Client: The surface this antibody Fv covers takes in a loop, the strands beside it and parts of the nearby helices. It belongs to Fe2+ transport system protein A from Cyanobacteriota.

The target sequence is: MFNKRFSVCSSSLNLLKTGEQGVVTRFRSSDETITKKLTAMGMTPGMKITLEQRFPSYIVKSGNMRLAFDELIARSIFVRITDG

The starting design is: VH: QVQLVESGGGVVRPGRSLRLSCAASGFTFSNYYMNWVRQAPGKGLEWVAYISTGGYRTYYRDSVKGRFTISRDDSKNTLYLQMNSLRTEDTAVYYCARDEFFSISPDLPAFAMDVWGLGTTVTVSS VL: DIVMTQSPLSLSVTPGEPASISCRSSQSLVNNAGDNYLDWYLQKPGHSPQLLIYLASNRYSGVPDRFSGSGSGTEYTLKISRVEAEDVGVYYCMQLRQMPLTFGQGTKLEIK

Modelled complex:
């Protein structure tokens, strides 16, 4: 029913399909603990990521870095999907 | 002390319902995926259902899909399994299990049921 | 569904001797990053299962180092270098590469 529109809006990471690429825009601001963990791992706004796996965990790749997240953390990362 | 305690098992006739509860303590329940696993008398382990952190995703084995509902109440640190239309083949000990699942550690995503309850027995017989 | 096949189904071991348990999957359990989605559990008599090995080869906290896991793709092995009396029970492999999660049939280990 819904048509796919121009990819300018941010989506949370858990909504990406396997193989999609995007740029991290921000983290969910109300969850300071998760934000600190992500920053400590080197995840920052502006990073280009590719979603490689959705099950059993979300796995993203950025350059040489590979990071794994559960559902709740994945919902706290906002991403602007790119065409790749 | 990390602990999971199941309750709500019993003896019922086919077609009836039971609701299992799993009370969690000693850890931050809301940070963990949770499973139900069952074991029929004298048989091996059989995975039943899975619920993600936040309760946003649930999964079921085919033989229980549409009859069983897994849910969680993070404010009560409790996992549930609503079992409707019970059949004799559902007779088993039912375990809840915490899934060590995350992680923001890039070296070691952990996907394993690291803490199990003692089980609650469900018997479905005519 | 991914079928998990364990071998042997029963094993009798003299204390202090090694033991080896095989687990074969009907499909590859490896993801694109090379992770092997295979766990090992032990159920001691009268107890709930306990985690031994996750991701094929990683010992869970508190598991003795006589337990080791190996394998890749569709074939996995759990080894006990020196069996002790406390190791008696039923050993299960489980895949979590895809839903539904599935266990092997179990391998009963007894002391001779």
């Amino acid at each position: 029913m819904f048509n796919k529109r121009f990819s300018v809006c941010s989506s949370s990471l858990n909504l990406l399909k396997t193989g999609e690429q995007g740029v991290v825009t921000r983290f969910r601001s109300s969850d300071e603990t998760i934000t600190k963990k992500l920053t400590a791992m080197g995840m920052t706004p502006g990073m280009k990521i590719t979603l490689e796996q959705r099950f059993p965990s979300y796995i993203v790749k950025s350059g040489n870095m590979r990071l794994a997240f559960d559902e709740l953390i994945a919902r706290s990362i906002f991403v602007r999907i790119t065409d790749g | 002390q990390v602990q999971l305690v199941e309750s709500g098992g019993g003896v019922v006739r086919p077609g009836r319902s039971l609701r299992l509860s799993c009370a969690a303590s000693g850890f931050t329940f809301s940070n963990y995926y949770m499973n139900w696993v069952r074991q029929a008398p004298g048989k091996g382990l059989e995975w039943v259902a899975y619920i993600s952190t936040g309760g946003y995703r649930t999964y079921y084995r085919d033989s229980v899909k549409g009859r069983f509902t897994i849910s969680r109440d993070d404010s009560k640190n409790t996992l549930y399994l609503q079992m409707n239309s019970l059949r004799t083949e559902d007779t088993a000990v039912y375990y809840c299990a915490r899934d060590e699942f995350f992680s923001i550690s890039p070296d070691l995503p952990a996907f394993a049921m690291d803490v199990w309850g003692l089980g609650t027995t469900v018997t479905v017989s005519s | 569904d991914i079928v998990m096949t364990q071998s042997p189904l029963s094993l009798s071991v003299t204390p202090g001797e090694p033991a080896s348990i095989s687990c074969r999957s009907s499909q590859s359990l490896v993801n694109n990053a090379g992770d092997n989605y295979l766990d090992w559990y032990l159920q001691k008599p009268g107890h709930s299962p306990q985690l031994l090995i996750y991701l094929a080869s990683n010992r869970y906290s508190g598991v003795p180092d006589r337990f080791s896991g190996s394998g890749s793709g569709t074939e996995y092995t759990l080894k006990i270098s020196r069996v002790e009396a406390e190791d008696v029970g039923v050993y299960y492999c489980m895949q979590l590469r895809q839903m539904p999660l599935t266990f092997g049939q179990g391998t009963k280990l007894e002391i001779k």

Consultant: All structures and effects on binding here come from computational prediction, with nothing measured. Binder residues carry a VH or VL label, unlabelled residues are the target's, and numbering runs sequentially along each chain.

Client: The first candidate combines VH N31D, VH F102R and VL Y37V. How does it do?

Consultant: It comes out behind the start in the prediction. VL Y37, in CDR-L1, hydrogen-bonds to Q53 and rests against both Q53 and P56. Valine has neither the reach nor the hydroxyl, a plausible cost, while the original VH residues make little contact. The candidate's pose is too uncertain to confirm this.

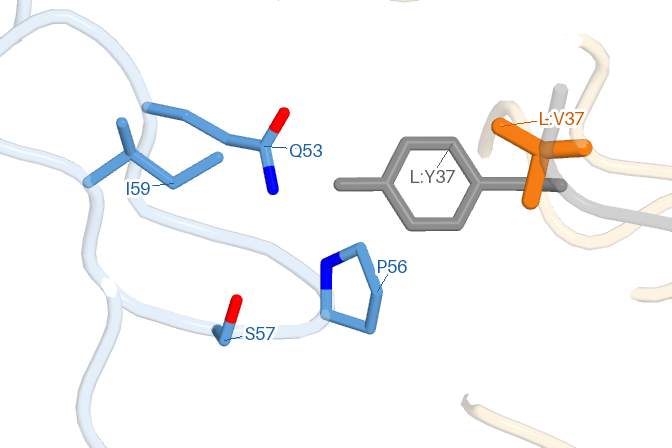
VL Y37V is shown near Q53 and P56, with the old side chain gray, the new one orange and target residues blue. Each close-up shows one of several predicted models, with close polar atoms joined by dashes; some don't hold up in repeat predictions, and the text doesn't count them.

Client: What about VH T53S and VH Y56R in CDR-H2, with VH S103I in CDR-H3?

Consultant: That set is predicted to weaken binding greatly. In the start, VH T53 hydrogen-bonds to the L72 backbone, VH Y56 lies against R75, and VH S103 has no stable partner. An arginine facing R75 could be repelled, though no reliable structure emerges to show it.

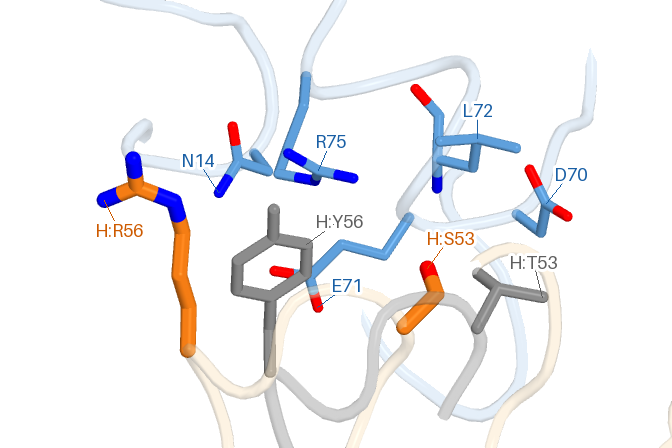
VH Y56R and VH T53S appear with D70, E71, L72 and R75.

Client: And VH F101H with VL N31D and VL L96V?

Consultant: The prediction puts it behind the start. The swaps alter VH F101 against S57, VL L96 against P56, and VL N31, which hydrogen-bonds to Q53. Less hydrophobic bulk may loosen the hold on the target's loop, but the new side chains cannot be placed with confidence.

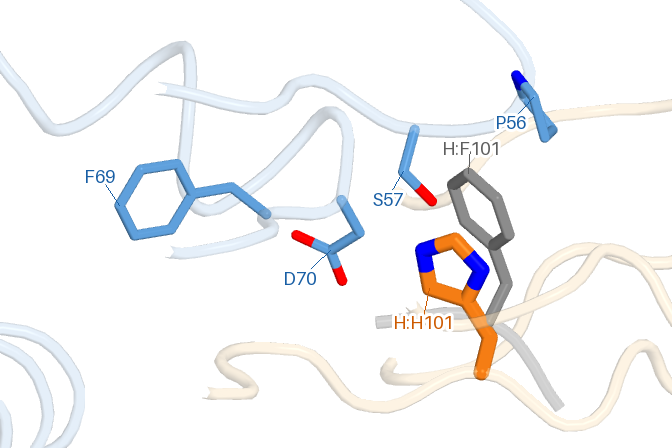
VH F101H is drawn with P56, S57, F69 and D70.

Client: Suppose VH T53S is paired with VH F111Y in CDR-H3.

Consultant: Predicted binding is about level, so the start remains the current lead. Serine touches L72 without the backbone hydrogen bond, tyrosine covers P56 and S57 as phenylalanine does, and VH Y56 gains a hydrogen bond to R75. This suggests that VH T53S alone does not explain the earlier large drop.

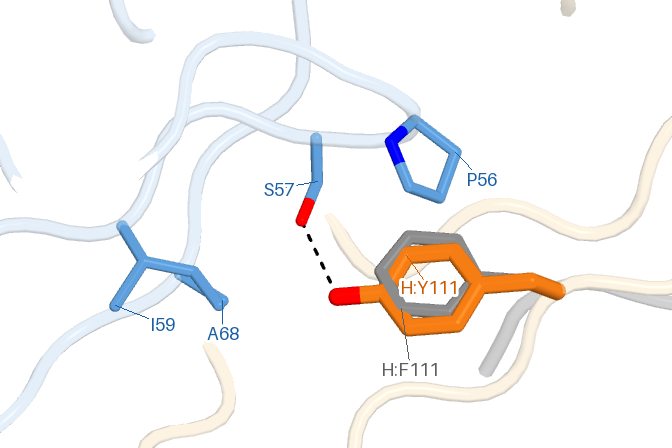
VH F111Y is shown beside P56 and S57.

Client: How do VH Y33P and VH S103F fare?

Consultant: They are predicted to weaken binding. VH Y33, in CDR-H1, sits against D70 and E71 and hydrogen-bonds to the E71 backbone, which proline is unlikely to reproduce. Without a dependable pose, the part played by VH F103 stays unclear.

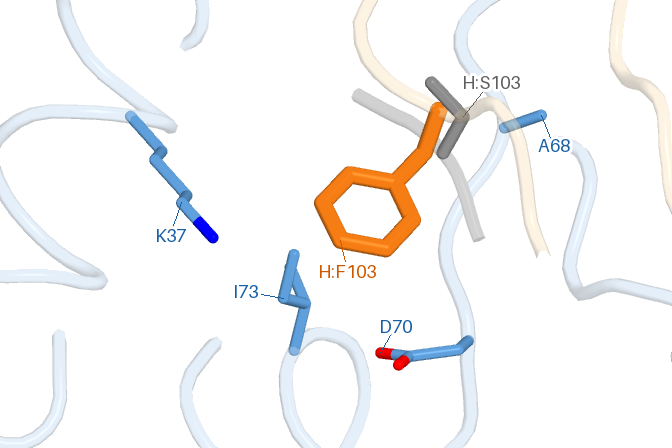
VH S103F appears with K37, A68, D70 and I73.

Client: What happens with VH Y56D and VL L96A?

Consultant: This pair falls behind in the prediction. Aspartate might seem a good match for R75, but it gives up the ring that lies against that arginine, and alanine shortens the CDR-L3 side chain touching P56. Either loss could matter, and the new arrangement is unresolved.

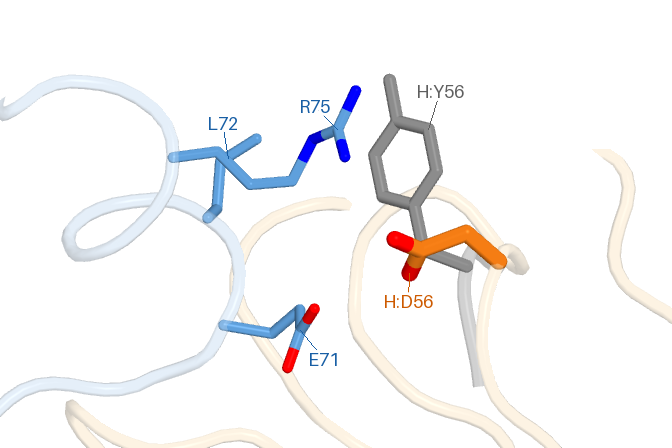
VH Y56D is laid onto the earlier design's pose near E71, L72 and R75.

Client: Take VH S52T, VH S103Y and VH F111H together.

Consultant: They come out ahead in the prediction, making this the current lead. VH T52 keeps the contact with E71. VH Y103 reaches the A68 backbone with a hydrogen bond, and VH H111 adds one to the P56 backbone while still resting on that proline. Elsewhere, VH T53 meets D70 and VH Y56 bonds to R75. The added polar contacts probably help, though no swap can take sole credit.

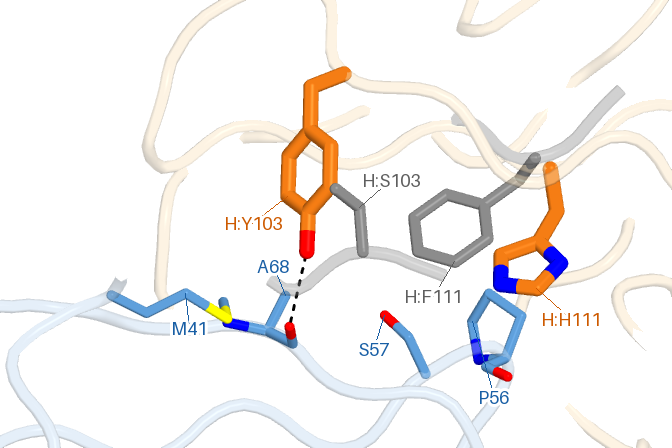
VH F111H and VH S103Y are drawn with M41, P56, S57 and A68.

Client: On that background, what of VH Y50V, VH R57Y and VL L96W?

Consultant: Predicted binding weakens sharply. In the current lead, VH R57 forms a salt bridge with E71 and hydrogen-bonds to Y58 and the N14 backbone, while VH Y50 touches F55. The swaps remove that charge, shrink a partner of F55 and may crowd P56 with tryptophan. No trustworthy pose separates these possibilities.

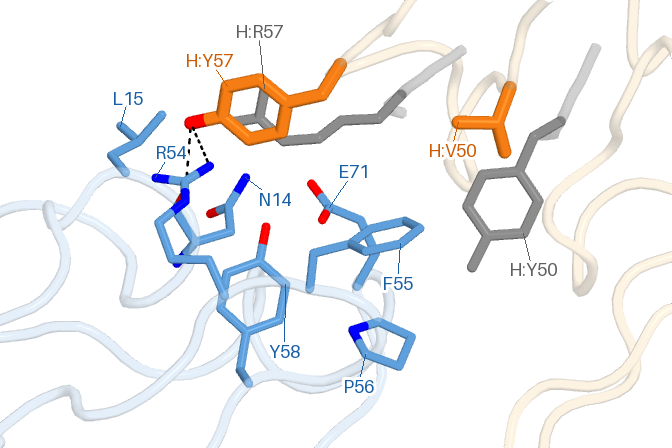
VH R57Y and VH Y50V are shown near R54, F55, Y58 and E71.

Client: Where do VH Y32H and VH D107N land?

Consultant: Ahead in the prediction, and both carry forward. VH N107, in CDR-H3, stays against R66 and adds a hydrogen bond to its backbone, perhaps because an amide can donate where aspartate cannot. VH position 32 has no lasting contact either way. The gain comes despite lost hydrogen bonds from VH Y56 to R75 and VH R57 to Y58.

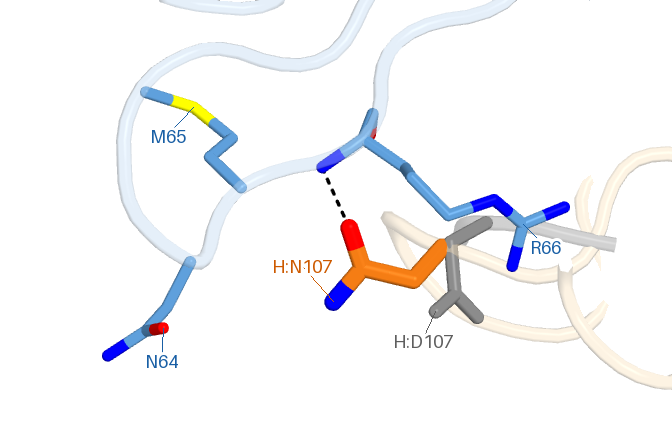
VH D107N appears beside N64, M65 and R66.

Client: What if VH Y103S and VH H111F restore the starting residues there?

Consultant: The candidate comes out far behind in the prediction. It removes the tyrosine that bonds to the A68 backbone and the polar ring over P56 and S57. Its pose is uncertain, but at least one of those residues evidently matters in this background.

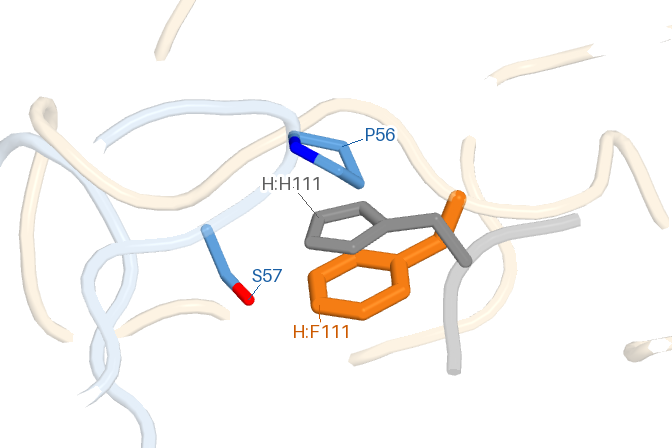
VH H111F is laid onto the earlier design's pose beside P56 and S57.

Client: How about VH T53K, VH N107W and VH L108Y?

Consultant: Together they are predicted to weaken binding. Lysine gains a salt bridge with D70 and tryptophan reaches M41 and L67, but the hydrogen bonds to the L72 and R66 backbones disappear. VH Y108 finds no steady partner. The added charge and bulk apparently fail to make up for what they replace.

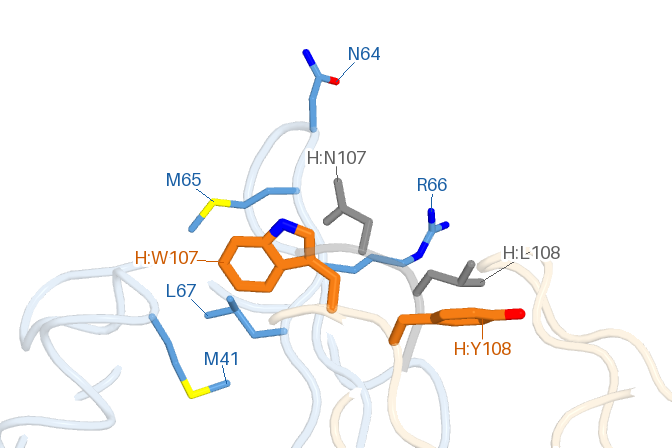
VH N107W and VH L108Y are drawn with M41, R66 and L67.

Client: And VH L108P, VH H111F and VL L96S?

Consultant: That combination ends up behind in the prediction. Phenylalanine still covers P56 and S57, but VL S96 only grazes the loop where leucine sits against P56. VH N107 also lets go of R66, and VL Y37 packs less against Q53. VH position 108 is peripheral before and after, so the cost may lie in thinner contact around the target's loop.

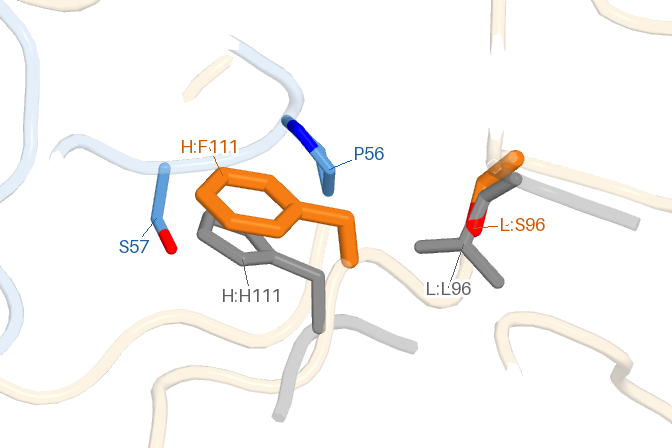
VH H111F and VL L96S are shown with P56 and S57.

Client: What do VH T52H and VH P106D do?

Consultant: They weaken predicted binding, and the contacts do not explain why. Histidine keeps touching E71 and adds a hydrogen bond to it, VH Y56 and VH R57 gain bonds too, and VH position 106 has no consistent contact in either form.

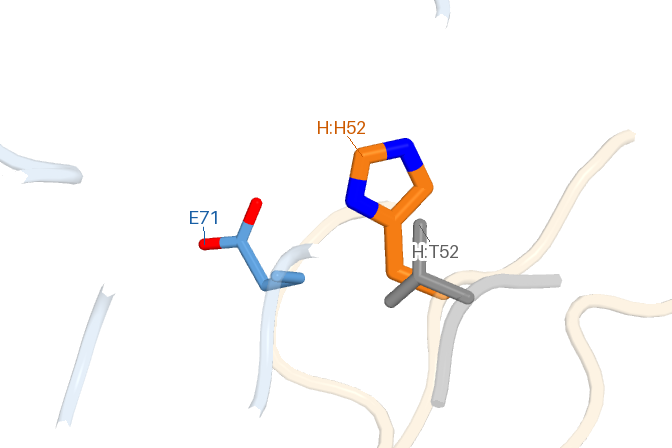
VH T52H appears next to E71.

Client: Consider VH Y33F with VH R57N.

Consultant: The prediction places it far behind the current lead. Without its hydroxyl, VH F33 loses the bond to the E71 backbone and merely brushes the target. VH N57 hydrogen-bonds to E71 but cannot form the salt bridge. Contacts from VH T52, VH T53 and VH N107 go as well, suggesting that the grip around E71 steadies the wider interface.

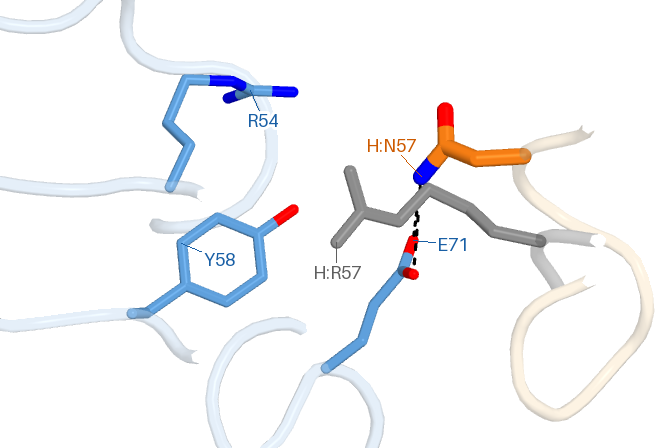
VH R57N is drawn with R54, Y58 and E71.

Client: What is the outcome for VH Y103G and VH L108P?

Consultant: They are predicted to strengthen binding, and this becomes the current lead. The tyrosine's bond to A68 gives way to a backbone-to-backbone hydrogen bond between VH G103 and D70. VH Y33 gains a bond to the P56 backbone, VH Y56 meets L72 and VH Y59 meets F55, although VH N107 leaves R66 and VL Y37 packs less against Q53. Flexible glycine and constrained proline may let CDR-H3 settle differently.

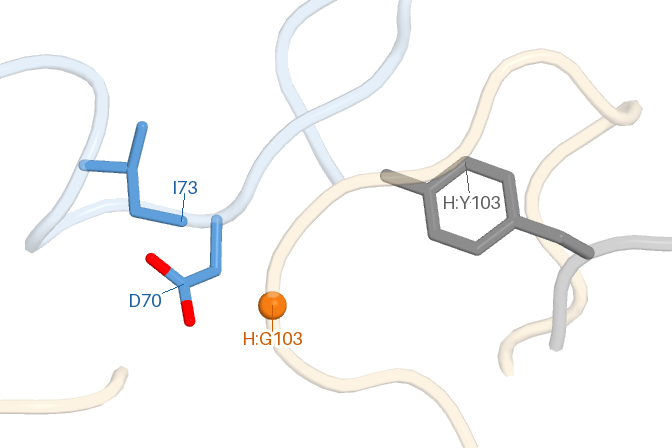
VH Y103G is shown near D70 and I73, with the old binder laid onto the new pose.

Client: From there, how do VH P109S and VH H111F compare?

Consultant: They come out behind in the prediction. VH P109 nestles against I59 and A68, whereas serine only skims S57. Phenylalanine loses the histidine's hydrogen bond to S57 and its contact with P56. The bond from VH Y33 to P56 also goes, along with packing by VH Y59 on F55 and VH I104 on L67. Either swap could be responsible.

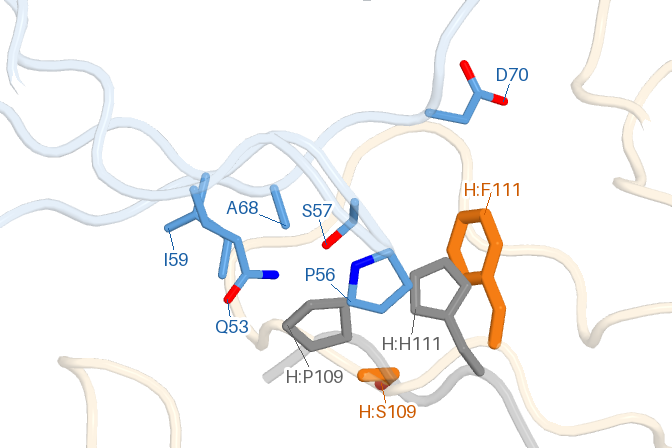
VH H111F and VH P109S appear with P56, S57, I59 and A68.

Client: What about VL N31I and VL M99Q?

Consultant: Predicted binding hardly changes, and neither swap is kept. Isoleucine gives up the hydrogen bond to Q53, while glutamine lies against F55 as methionine does. New contacts from VH Y50, VH T53 and VH R57 may offset the loss.

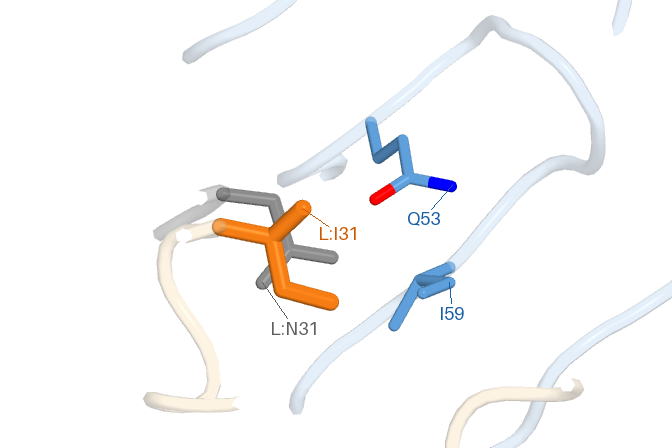
VL N31I is drawn beside Q53 and I59.

Client: And VH Y59F, VH F102L and VL A33I?

Consultant: This candidate comes out ahead in the prediction and becomes the current lead. VL A33 scarcely reaches R66, but the larger isoleucine fits against E52, I59 and R66. VH F59 keeps the F55 contact, and VH position 102 still has no regular partner. The extra CDR-L1 packing is the likeliest explanation, though that swap is not isolated.

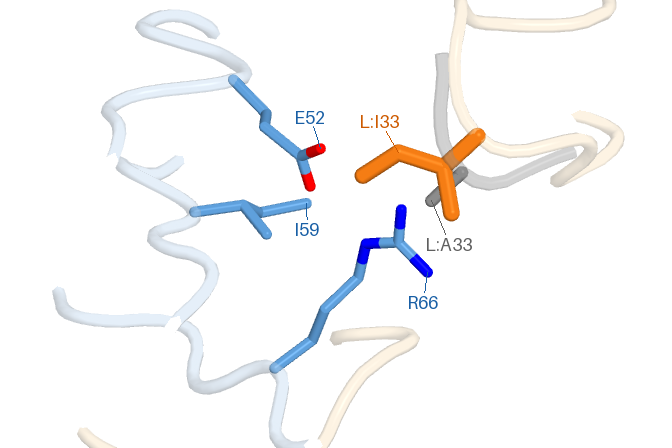
VL A33I is shown with E52, I59 and R66.

Client: Which design is best overall?

Consultant: That last candidate, which is far ahead of the start in predicted binding and has a confidently modelled interface. Relative to the start, it carries VH Y32H, VH S52T, VH Y59F, VH F102L, VH S103G, VH D107N, VH L108P, VH F111H and VL A33I.

Its sequence is: VH: QVQLVESGGGVVRPGRSLRLSCAASGFTFSNHYMNWVRQAPGKGLEWVAYITTGGYRTFYRDSVKGRFTISRDDSKNTLYLQMNSLRTEDTAVYYCARDEFLGISPNPPAHAMDVWGLGTTVTVSS VL: DIVMTQSPLSLSVTPGEPASISCRSSQSLVNNIGDNYLDWYLQKPGHSPQLLIYLASNRYSGVPDRFSGSGSGTEYTLKISRVEAEDVGVYYCMQLRQMPLTFGQGTKLEIK

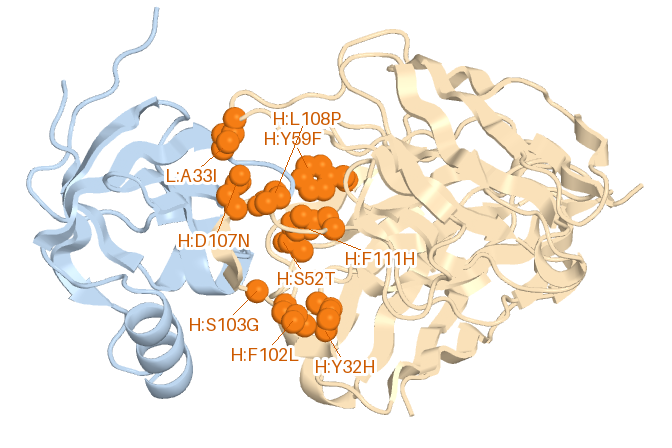
The whole final complex shows the target in pale blue and the binder in pale orange, with side chains that differ from the start as orange spheres.

Client: So what does this target want from a binder?

Consultant: The predictions favor a polar grip around D70, E71 and L72: tyrosine at VH 33 to bond to the backbone, arginine at VH 57 for the E71 salt bridge, and small hydroxyl side chains at VH 52 and VH 53. Tyrosine at VH 56 covers L72 and R75.

On the loop from F55 to S57, they favor aromatic rings at VH 50 and VH 59, histidine at VH 111 for both packing and hydrogen bonding, and keeping VL Y37 and VL L96. In CDR-H3, glycine at VH 103, alongside proline at VH 108, allows a backbone bond to D70. VH F101 and VH P109 add nonpolar contact around A68, and VH I104 sits among L38, M41, F69 and I73. Isoleucine at VL 33 extends the packing onto the strands.

They disfavor combinations that strip the E71 partners, put a charge at VH 56, return phenylalanine to VH 111 or trim the side chains around P56. Because the swaps come in groups, these preferences are inferences, and an extra hydrogen bond or salt bridge does not guarantee stronger predicted binding.